# Tuning an antibody against ribosome-binding factor A

The target was ribosome-binding factor A from Bacillota: MTRIRAQKVAEQMKKELADILQHELKDPRIGFVTITRVEVSGDLQHAKIYVSVYGPEAEKEATLGVLTKAAGFIRGEIARRLHMRMAPELVFRLDESGEYSERIEHVLKSLKENEAND

The starting antibody Fv, numbered sequentially along each chain: VH: QVQLQQSGPRLVRPSQTLSLTCAISGDSITGGGRFWSWIRQSPSRGLEWLGRTYLGPYQDNDYAVSVKSRITVNPDTSRNQFTLQLNSVTPEDTALYYCARETGRPGRALAWKIDYWGQGTLVTVSS VL: QSALTQPASVSGSPGQSITISCTGTSSDVGRLNYVNWYQQHPDKAPKVLLYEVSKRASGVSSRFSGSKSGNTASLTISGLQAEDQADYHCSSYAGGSSIVFGGGTKLTVL

Predicted starting complex, target first:
């Protein structure tokens, strides 16, 4: 019963999170971040947000730190958009799959070639 | 042109709170892409980064581990300034205190440089 | 806190080149390219010279250059001038968002 509802909430959250990060957060420290997966607990109190982060490997942890500190703001926006009294508590995690790592390296290489002038 | 103007007392007694203010002109504390920090300098420890505040859609502060339990940096958007509060000071906190602006690039979480500094305030902690 | 290691002093004659080293660890200087250099004249606040290892701040002469190898960053000043006499500080990130500085180097122009 709650498994289907949790899965529907996760799907809605993934869509809304992408939009919130792009249009509402307005934090210039957060560049290219892709929401790859959202997992919501059966009781709807906790959500794991998996992200793919653009940037050098050593800087990804700092970007995750910014997202974690923004979690309260993002949670409030989620609650408002989904018409929930309380949104799930958010935990951000890096998606370290080989597929995303390889795509990120390709994008990074392309951007470094464009940033040769500083 | 960005300028940072410091004010605050130059003598503080041990166990009291050190409070300094940094007024910003030529920039806005709410402008984004910038961090507002405090750094101190002493003969024994050289330059020492104390902490910073980032004011975007929410306040995001970072503090050096050595002072984390005693420090607060607070923005004041109405006066376009920010403050340092350092609690429970000892003579080891005697130093030249600077406020500063840290600037980064869009899409990067870490600041790249500290490009504007206040004039410095020598604070002595003694009985 | 473990500061970055700089020589206490360096000297050179006008027109010469000098290099100031800044040695950290694989957790700071060796981990990220956020190594900066600051010039501080007596009784003045520091001024940024270089950031991201080798990028010059606005208005900084091309006589100032920077590099990094492993855990050591270097500031090179070519064509040394009397006004280059100052203290020089390096900085890096050290875990998370904390910034650490070197102990500083006093440059004397002879």

Every structure and outcome here was predicted by computer, and none was checked by experiment.

## Light-chain CDR2 and heavy-chain CDR3

The first step made light-chain K55H, at a lysine with no lasting contact with the target. The ranking was essentially unchanged, so the starting design remained the running best. Histidine found no steady partner either.

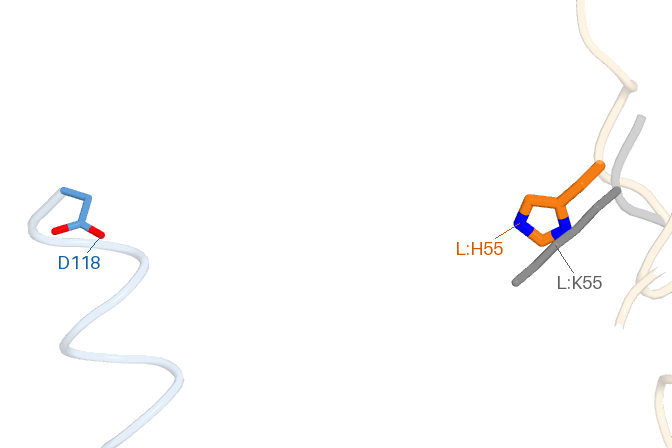
Light-chain K55H with target Asp118, showing the old side chain in gray, the new one in orange and the target in blue. Only one of the repeated predictions is pictured each time, with dashes for its possible hydrogen bonds; some don't hold up in repeat predictions, and the text doesn't count them.

Next came heavy-chain R108D and A109T. Arg108 had only brushed the target, including Pro28, Arg29 and Glu59, while Ala109 rested against target Ala62. The pair ranked worse and was dropped. The variant could not be placed reliably on the target, leaving no contacts to explain why.

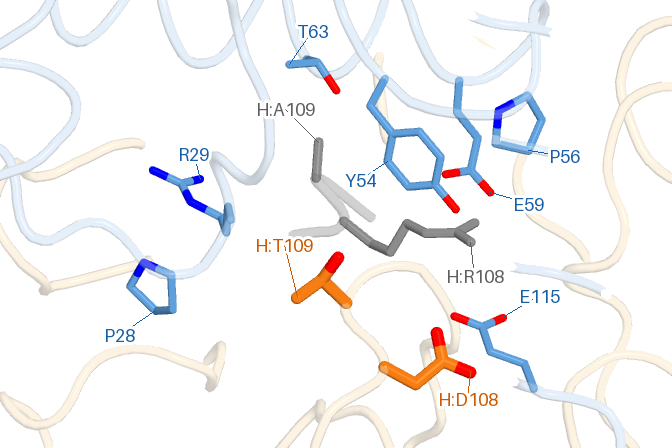
Heavy-chain R108D and A109T laid onto the earlier pose, with target residues including Pro28, Arg29 and Glu59.

Heavy-chain W112I replaced a tryptophan that had no consistent hold on the target. This design was expected to be a stronger binder and became the running best. Ile112 packed against target Pro28, and the antibody shifted. Heavy-chain Phe35 also reached Pro28, and heavy-chain Gly33 formed a backbone hydrogen bond with target Lys26, though heavy-chain Tyr54 lost a hydrogen bond to target Asp27. The smaller side chain may have let the antibody settle more snugly around this target loop.

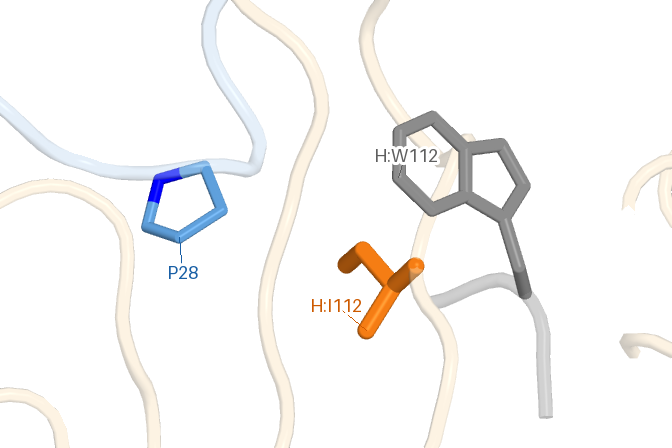
Heavy-chain W112I with target Pro28.

## Aromatic and charged contacts

The following step combined heavy-chain F35Y and Y58W. Phe35 had lain against target Pro28 and Arg29, while Tyr58 hydrogen-bonded to target Asp27 and touched Leu25, Ala70 and Phe73. It ranked far worse and was discarded. In a shifted pose, Tyr35 kept only Arg29, and Trp58 lost both Asp27 and Phe73. The larger side chains probably fitted poorly, though either could have been responsible.

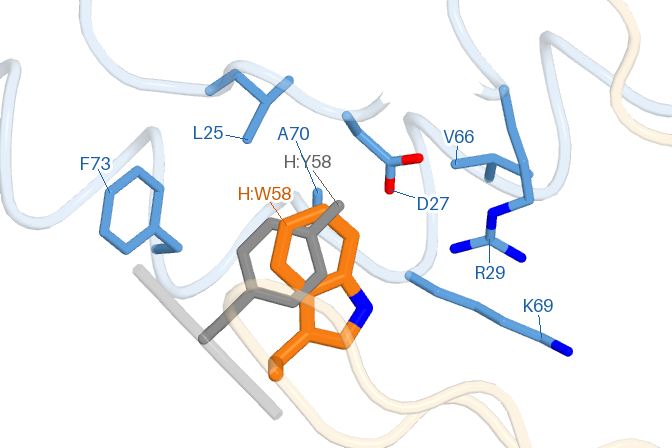
Heavy-chain Y58W with target residues including Leu25, Asp27, Ala70 and Phe73.

Heavy-chain R105S was then tried with light-chain R31K and L32H. Arg105 had formed a salt bridge with target Glu115, and Arg31 with target Glu61. Arg31 and Leu32 both touched target Ala58, and the leucine also reached Pro56. The prediction was a weaker binder, and the running best stayed. Ser105 and Lys31 made no steady contact, and His32 merely grazed Ala58. The lost salt bridges are a plausible cause: even lysine, which kept the charge, did not reproduce arginine's pairing.

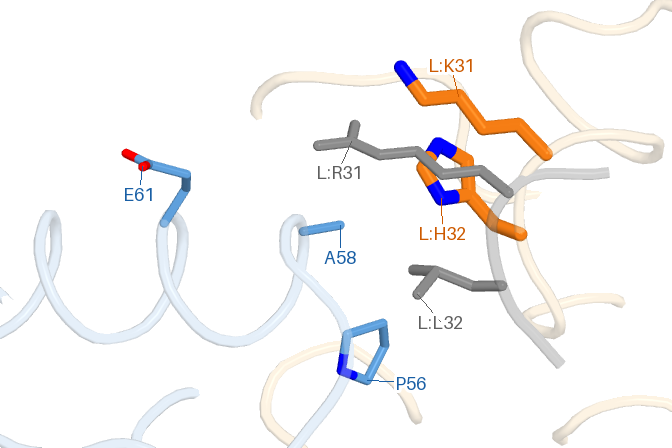
Light-chain R31K and L32H with target Pro56, Ala58 and Glu61.

Another step paired heavy-chain R105Y, again replacing the partner of target Glu115, with light-chain Y34A, at a tyrosine that lay against target Glu59 and hydrogen-bonded to it. This ranked worse and was set aside. Neither new residue engaged the target, and heavy-chain Arg108 lost a salt bridge to Glu59. Taking partners away from the target's glutamates again looked costly.

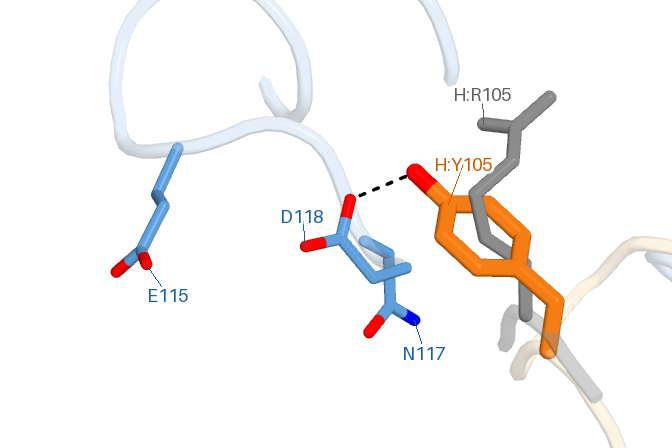
Heavy-chain R105Y with target Glu115, Asn117 and Asp118.

Heavy-chain D60W changed a CDR2 aspartate that formed salt bridges with target Arg29 and Lys69. On its own, this mutation was expected to give a far weaker binder, and it was rejected. No dependable pose emerged. A bulky neutral ring presumably could not stand in for a small acid between positive side chains.

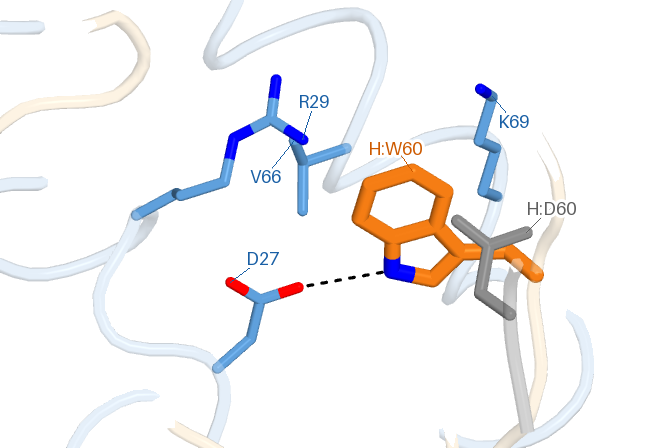
Heavy-chain D60W with target Asp27, Arg29, Val66 and Lys69.

## Heavy-chain CDR2, CDR3 and the light-chain loops

Heavy-chain P57G arrived together with light-chain G30E and S97N. Pro57 had rested on target Phe73 and Ser97 on target Arg29, while Gly30 had no regular partner. The trio ranked better and became the running best. Glu30 now packed against target Pro56, Asn97 stayed on Arg29, and Gly57 hardly reached Phe73. Heavy-chain Leu110 gained a backbone hydrogen bond to target Glu59, although heavy-chain Ile112 slipped off Pro28. Added contact around target Pro56 and Glu59 may have helped, but no mutation was tested alone.

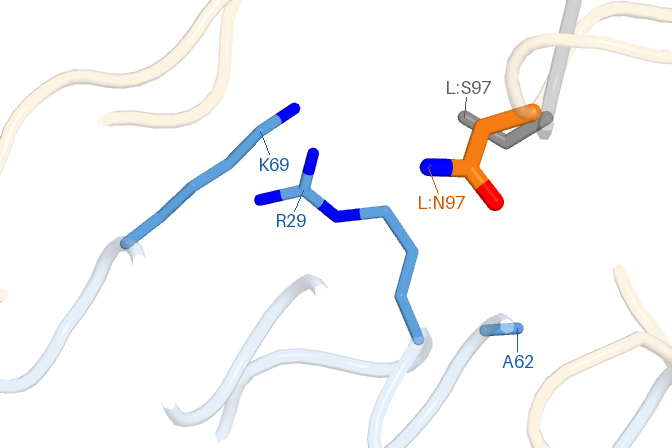
Light-chain S97N with target Arg29, Ala62 and Lys69.

The next step made heavy-chain G104L with light-chain E30G and Y93F. Gly104 had skimmed target Pro28, Glu30 touched target Pro56, and Tyr93 sat against target Ala58. The result ranked far worse and was not kept. Leu104 reached target Arg29, but the pose moved, both light-chain positions lost their contacts, and heavy-chain Gly33 lost its bond to target Lys26. Either new bulk in CDR3 or a looser light-chain grip could account for this.

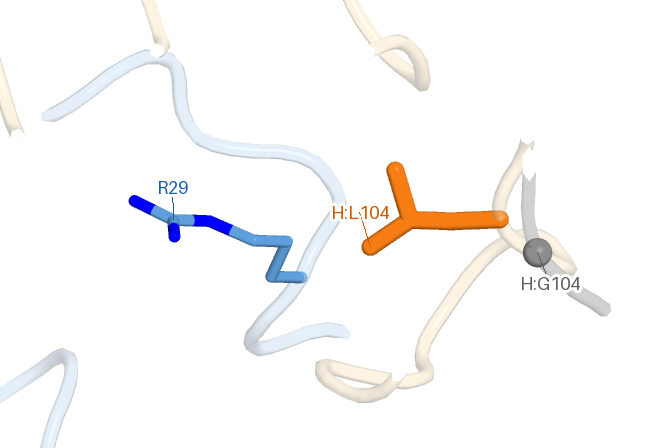
Heavy-chain G104L with target Arg29, the old binder laid onto the new pose.

Heavy-chain Y54N, G57F and A109E followed. Tyr54 had covered target Asp27 and Pro28 and hydrogen-bonded to the Asp27 backbone, while Gly57 just grazed target Phe73. Ala109 nestled against target Arg29 and Ile30, its backbone bonded to Glu59. A far weaker binder was predicted, so the running best held. The pose was too uncertain to read, but losing the tyrosine ring or bringing an acid near Glu59 may have hurt.

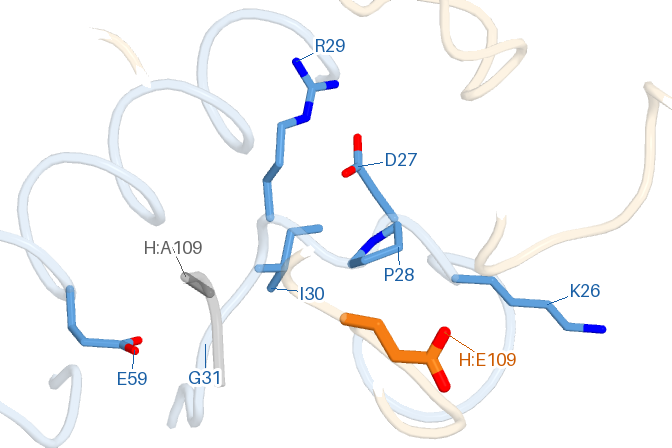
Heavy-chain A109E laid onto the earlier pose, with target residues including Arg29, Ile30 and Glu59.

## Around the target's Pro28 loop

Heavy-chain F35L and P106R changed a phenylalanine lying on target Pro28 and Arg29 and a proline with no stable contact. Together they ranked better, giving a new running best. Leu35 retained the phenylalanine's contacts and Arg106 hydrogen-bonded to the backbone of target Gln22, while light-chain Asn97 came off Arg29. The gain might have come from leucine's fit, the new bond or the removal of a rigid proline.

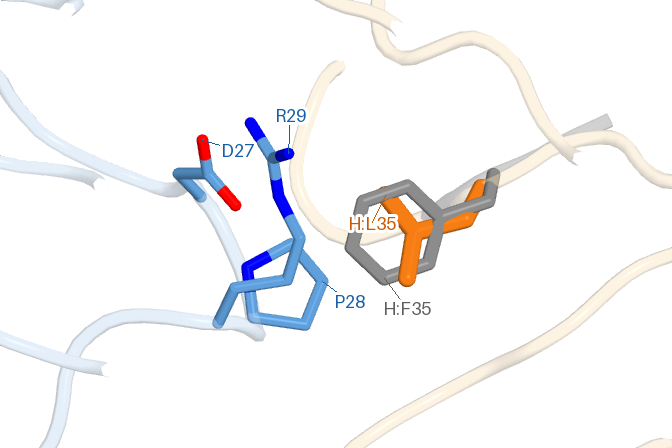
Heavy-chain F35L with target Asp27, Pro28 and Arg29.

Light-chain N97G removed a CDR3 side chain that by now only brushed target Ala62 and Val66. It ranked about level, and Asn97 stayed. Glycine made no lasting contact, suggesting that this position contributed little.

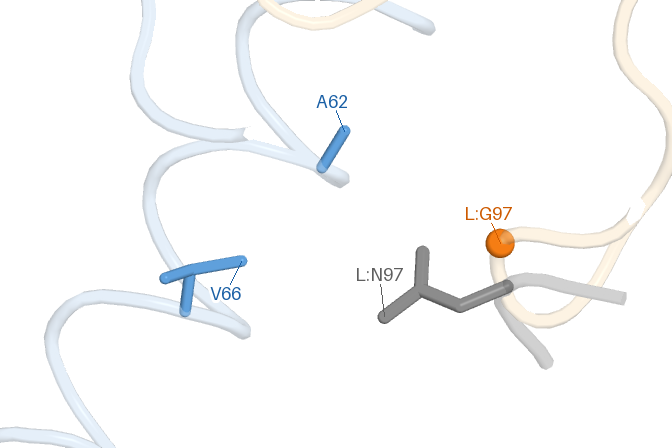
Light-chain N97G with target Ala62 and Val66.

In heavy-chain CDR1, R34H replaced an arginine in glancing contact with target Pro28. The ranking hardly moved, and the mutation was not carried forward. Histidine touched Pro28 just as lightly. The backbone bond between heavy-chain Gly33 and target Lys26 disappeared, so that bond was apparently dispensable.

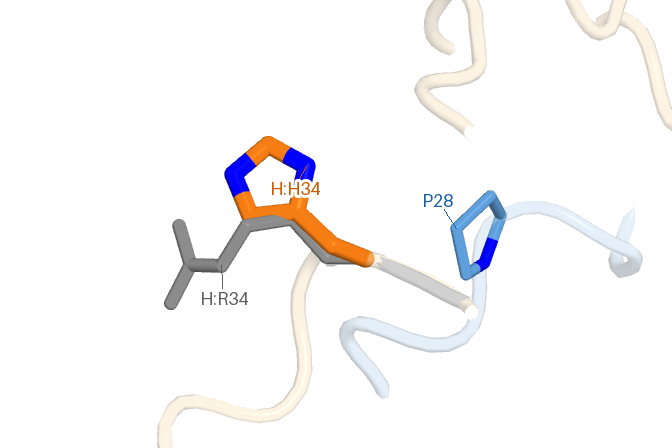
Heavy-chain R34H with target Pro28, the old binder laid onto the new pose.

Then came heavy-chain G32Y and Y58L. Gly32 had scarcely reached target Lys26, whereas Tyr58 hydrogen-bonded to target Asp27 and packed against it, Ala70 and Phe73. The variant was expected to be a much weaker binder and was dropped. Tyr32 gained packing on Lys26, but Leu58 kept only Phe73, and heavy-chain Asp60 no longer packed against target Arg29. As with tryptophan earlier, the result suggests that position 58 benefited from tyrosine's particular pairing of ring and hydroxyl.

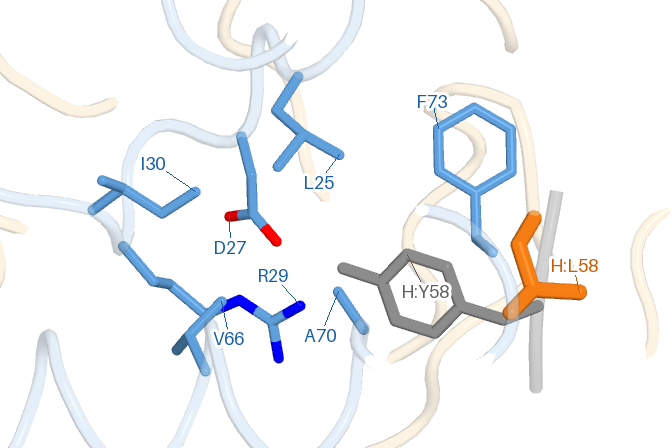
Heavy-chain Y58L with target residues including Asp27, Ala70 and Phe73.

Heavy-chain L35I was combined with light-chain E30G. Leu35 had sat against target Pro28 and Arg29, and Glu30 against target Pro56. This step ranked far worse, leaving the running best in place. Ile35 kept the same partners, but Gly30 lost Pro56 and light-chain Tyr93 came away from target Ala58. Both steps containing E30G fared badly, which points toward the light-chain contacts, although isoleucine's different branching may also have mattered.

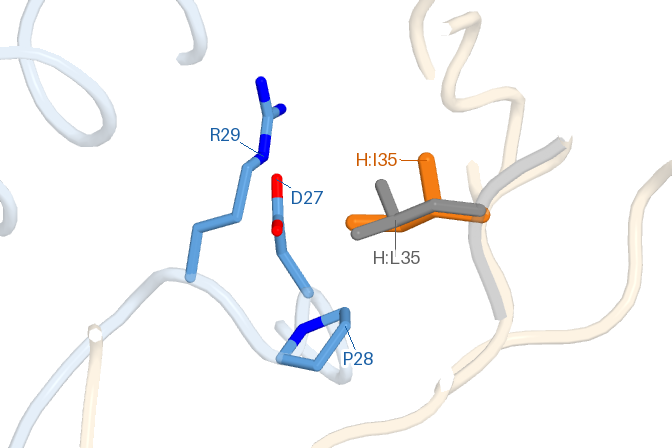
Heavy-chain L35I with target Asp27, Pro28 and Arg29.

## Along heavy-chain CDR3

Heavy-chain R106T replaced the arginine bonded to the backbone of target Gln22. Predicted binding was about the same, and Arg106 was retained. Threonine had no steady contact, so that hydrogen bond probably did not explain the earlier gain from F35L and P106R.

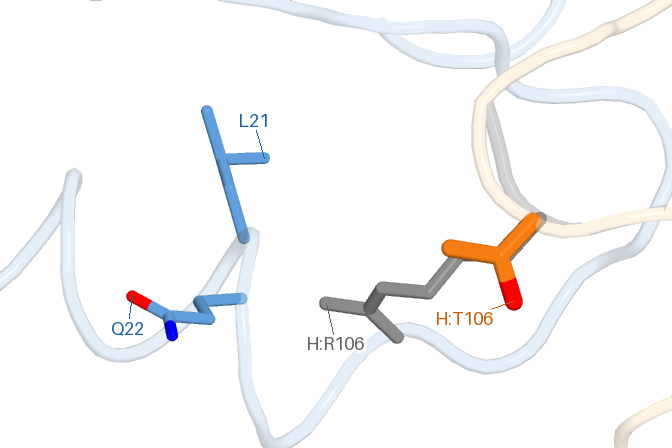
Heavy-chain R106T with target Leu21 and Gln22.

Heavy-chain G32R, A109F and I112N were made together. Gly32 had lightly touched target Lys26, as Ile112 had target Pro28 and Arg29. Ala109 lay against target Arg29 and Ile30 with its backbone bonded to Glu59. The combination ranked worse and was discarded. Arg32 packed against Lys26, Phe109 spread over target Pro28, Arg29 and Ala62, and Asn112 grazed Pro28. However, backbone hydrogen bonds vanished from heavy-chain positions 109 and 110 to Glu59, and from heavy-chain Gly107 to target Phe32. The large ring may have pushed the CDR3 backbone out of place.

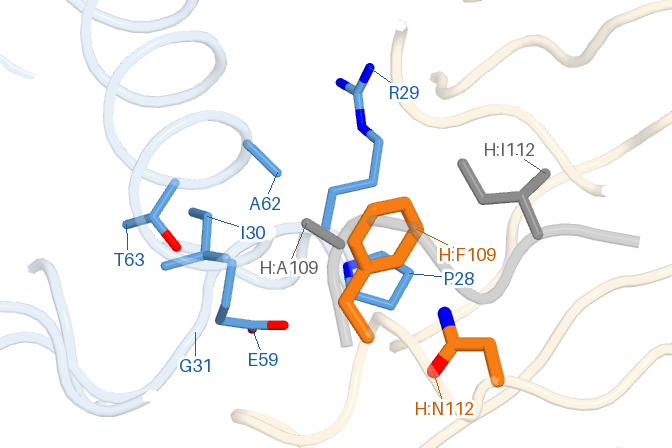
Heavy-chain A109F and I112N with target residues including Pro28, Arg29, Ile30, Glu59 and Ala62.

## The whole interface

The best design overall carried heavy-chain F35L, P57G, P106R and W112I with light-chain G30E and S97N. It ranked far better than the start, and its interface was predicted with confidence.

Its sequence: VH: QVQLQQSGPRLVRPSQTLSLTCAISGDSITGGGRLWSWIRQSPSRGLEWLGRTYLGGYQDNDYAVSVKSRITVNPDTSRNQFTLQLNSVTPEDTALYYCARETGRRGRALAIKIDYWGQGTLVTVSS VL: QSALTQPASVSGSPGQSITISCTGTSSDVERLNYVNWYQQHPDKAPKVLLYEVSKRASGVSSRFSGSKSGNTASLTISGLQAEDQADYHCSSYAGGNSIVFGGGTKLTVL

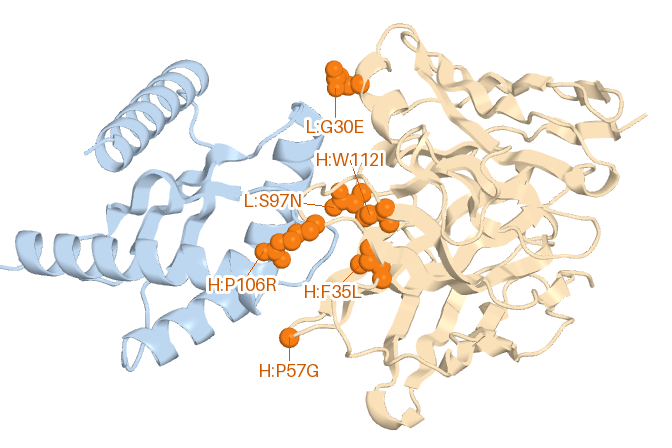
The final complex, with the target in pale blue, the binder in pale orange and side chains that differ from the start as orange spheres.

The predictions favored a binder that wrapped the target loop from Asp27 to Ile30. On the heavy chain, that meant a moderately sized hydrophobic residue such as leucine at 35, tyrosines offering both packing and hydrogen bonds at 54 and 58, and an aspartate at 60 facing target Arg29 and Lys69. A small alanine at 109 went with a CDR3 backbone bonded to target Phe32 and Glu59, and isoleucine was preferred over tryptophan at 112. On the light chain, the favored design placed Glu30, Tyr34 and Tyr93 against target Pro56, Glu59 and Ala58, respectively.

Only the preferences at heavy-chain 60 and 112 rested on single mutations, and the others were inferred from combined changes. Heavy-chain 34 and 106 and light-chain 55 and 97 tolerated the substitutions tried. The predictions argued against adding bulk at heavy-chain 35, 58, 60, 104 or 109, returning light-chain 30 to glycine, or stripping the partners from target Glu59, Glu61 and Glu115.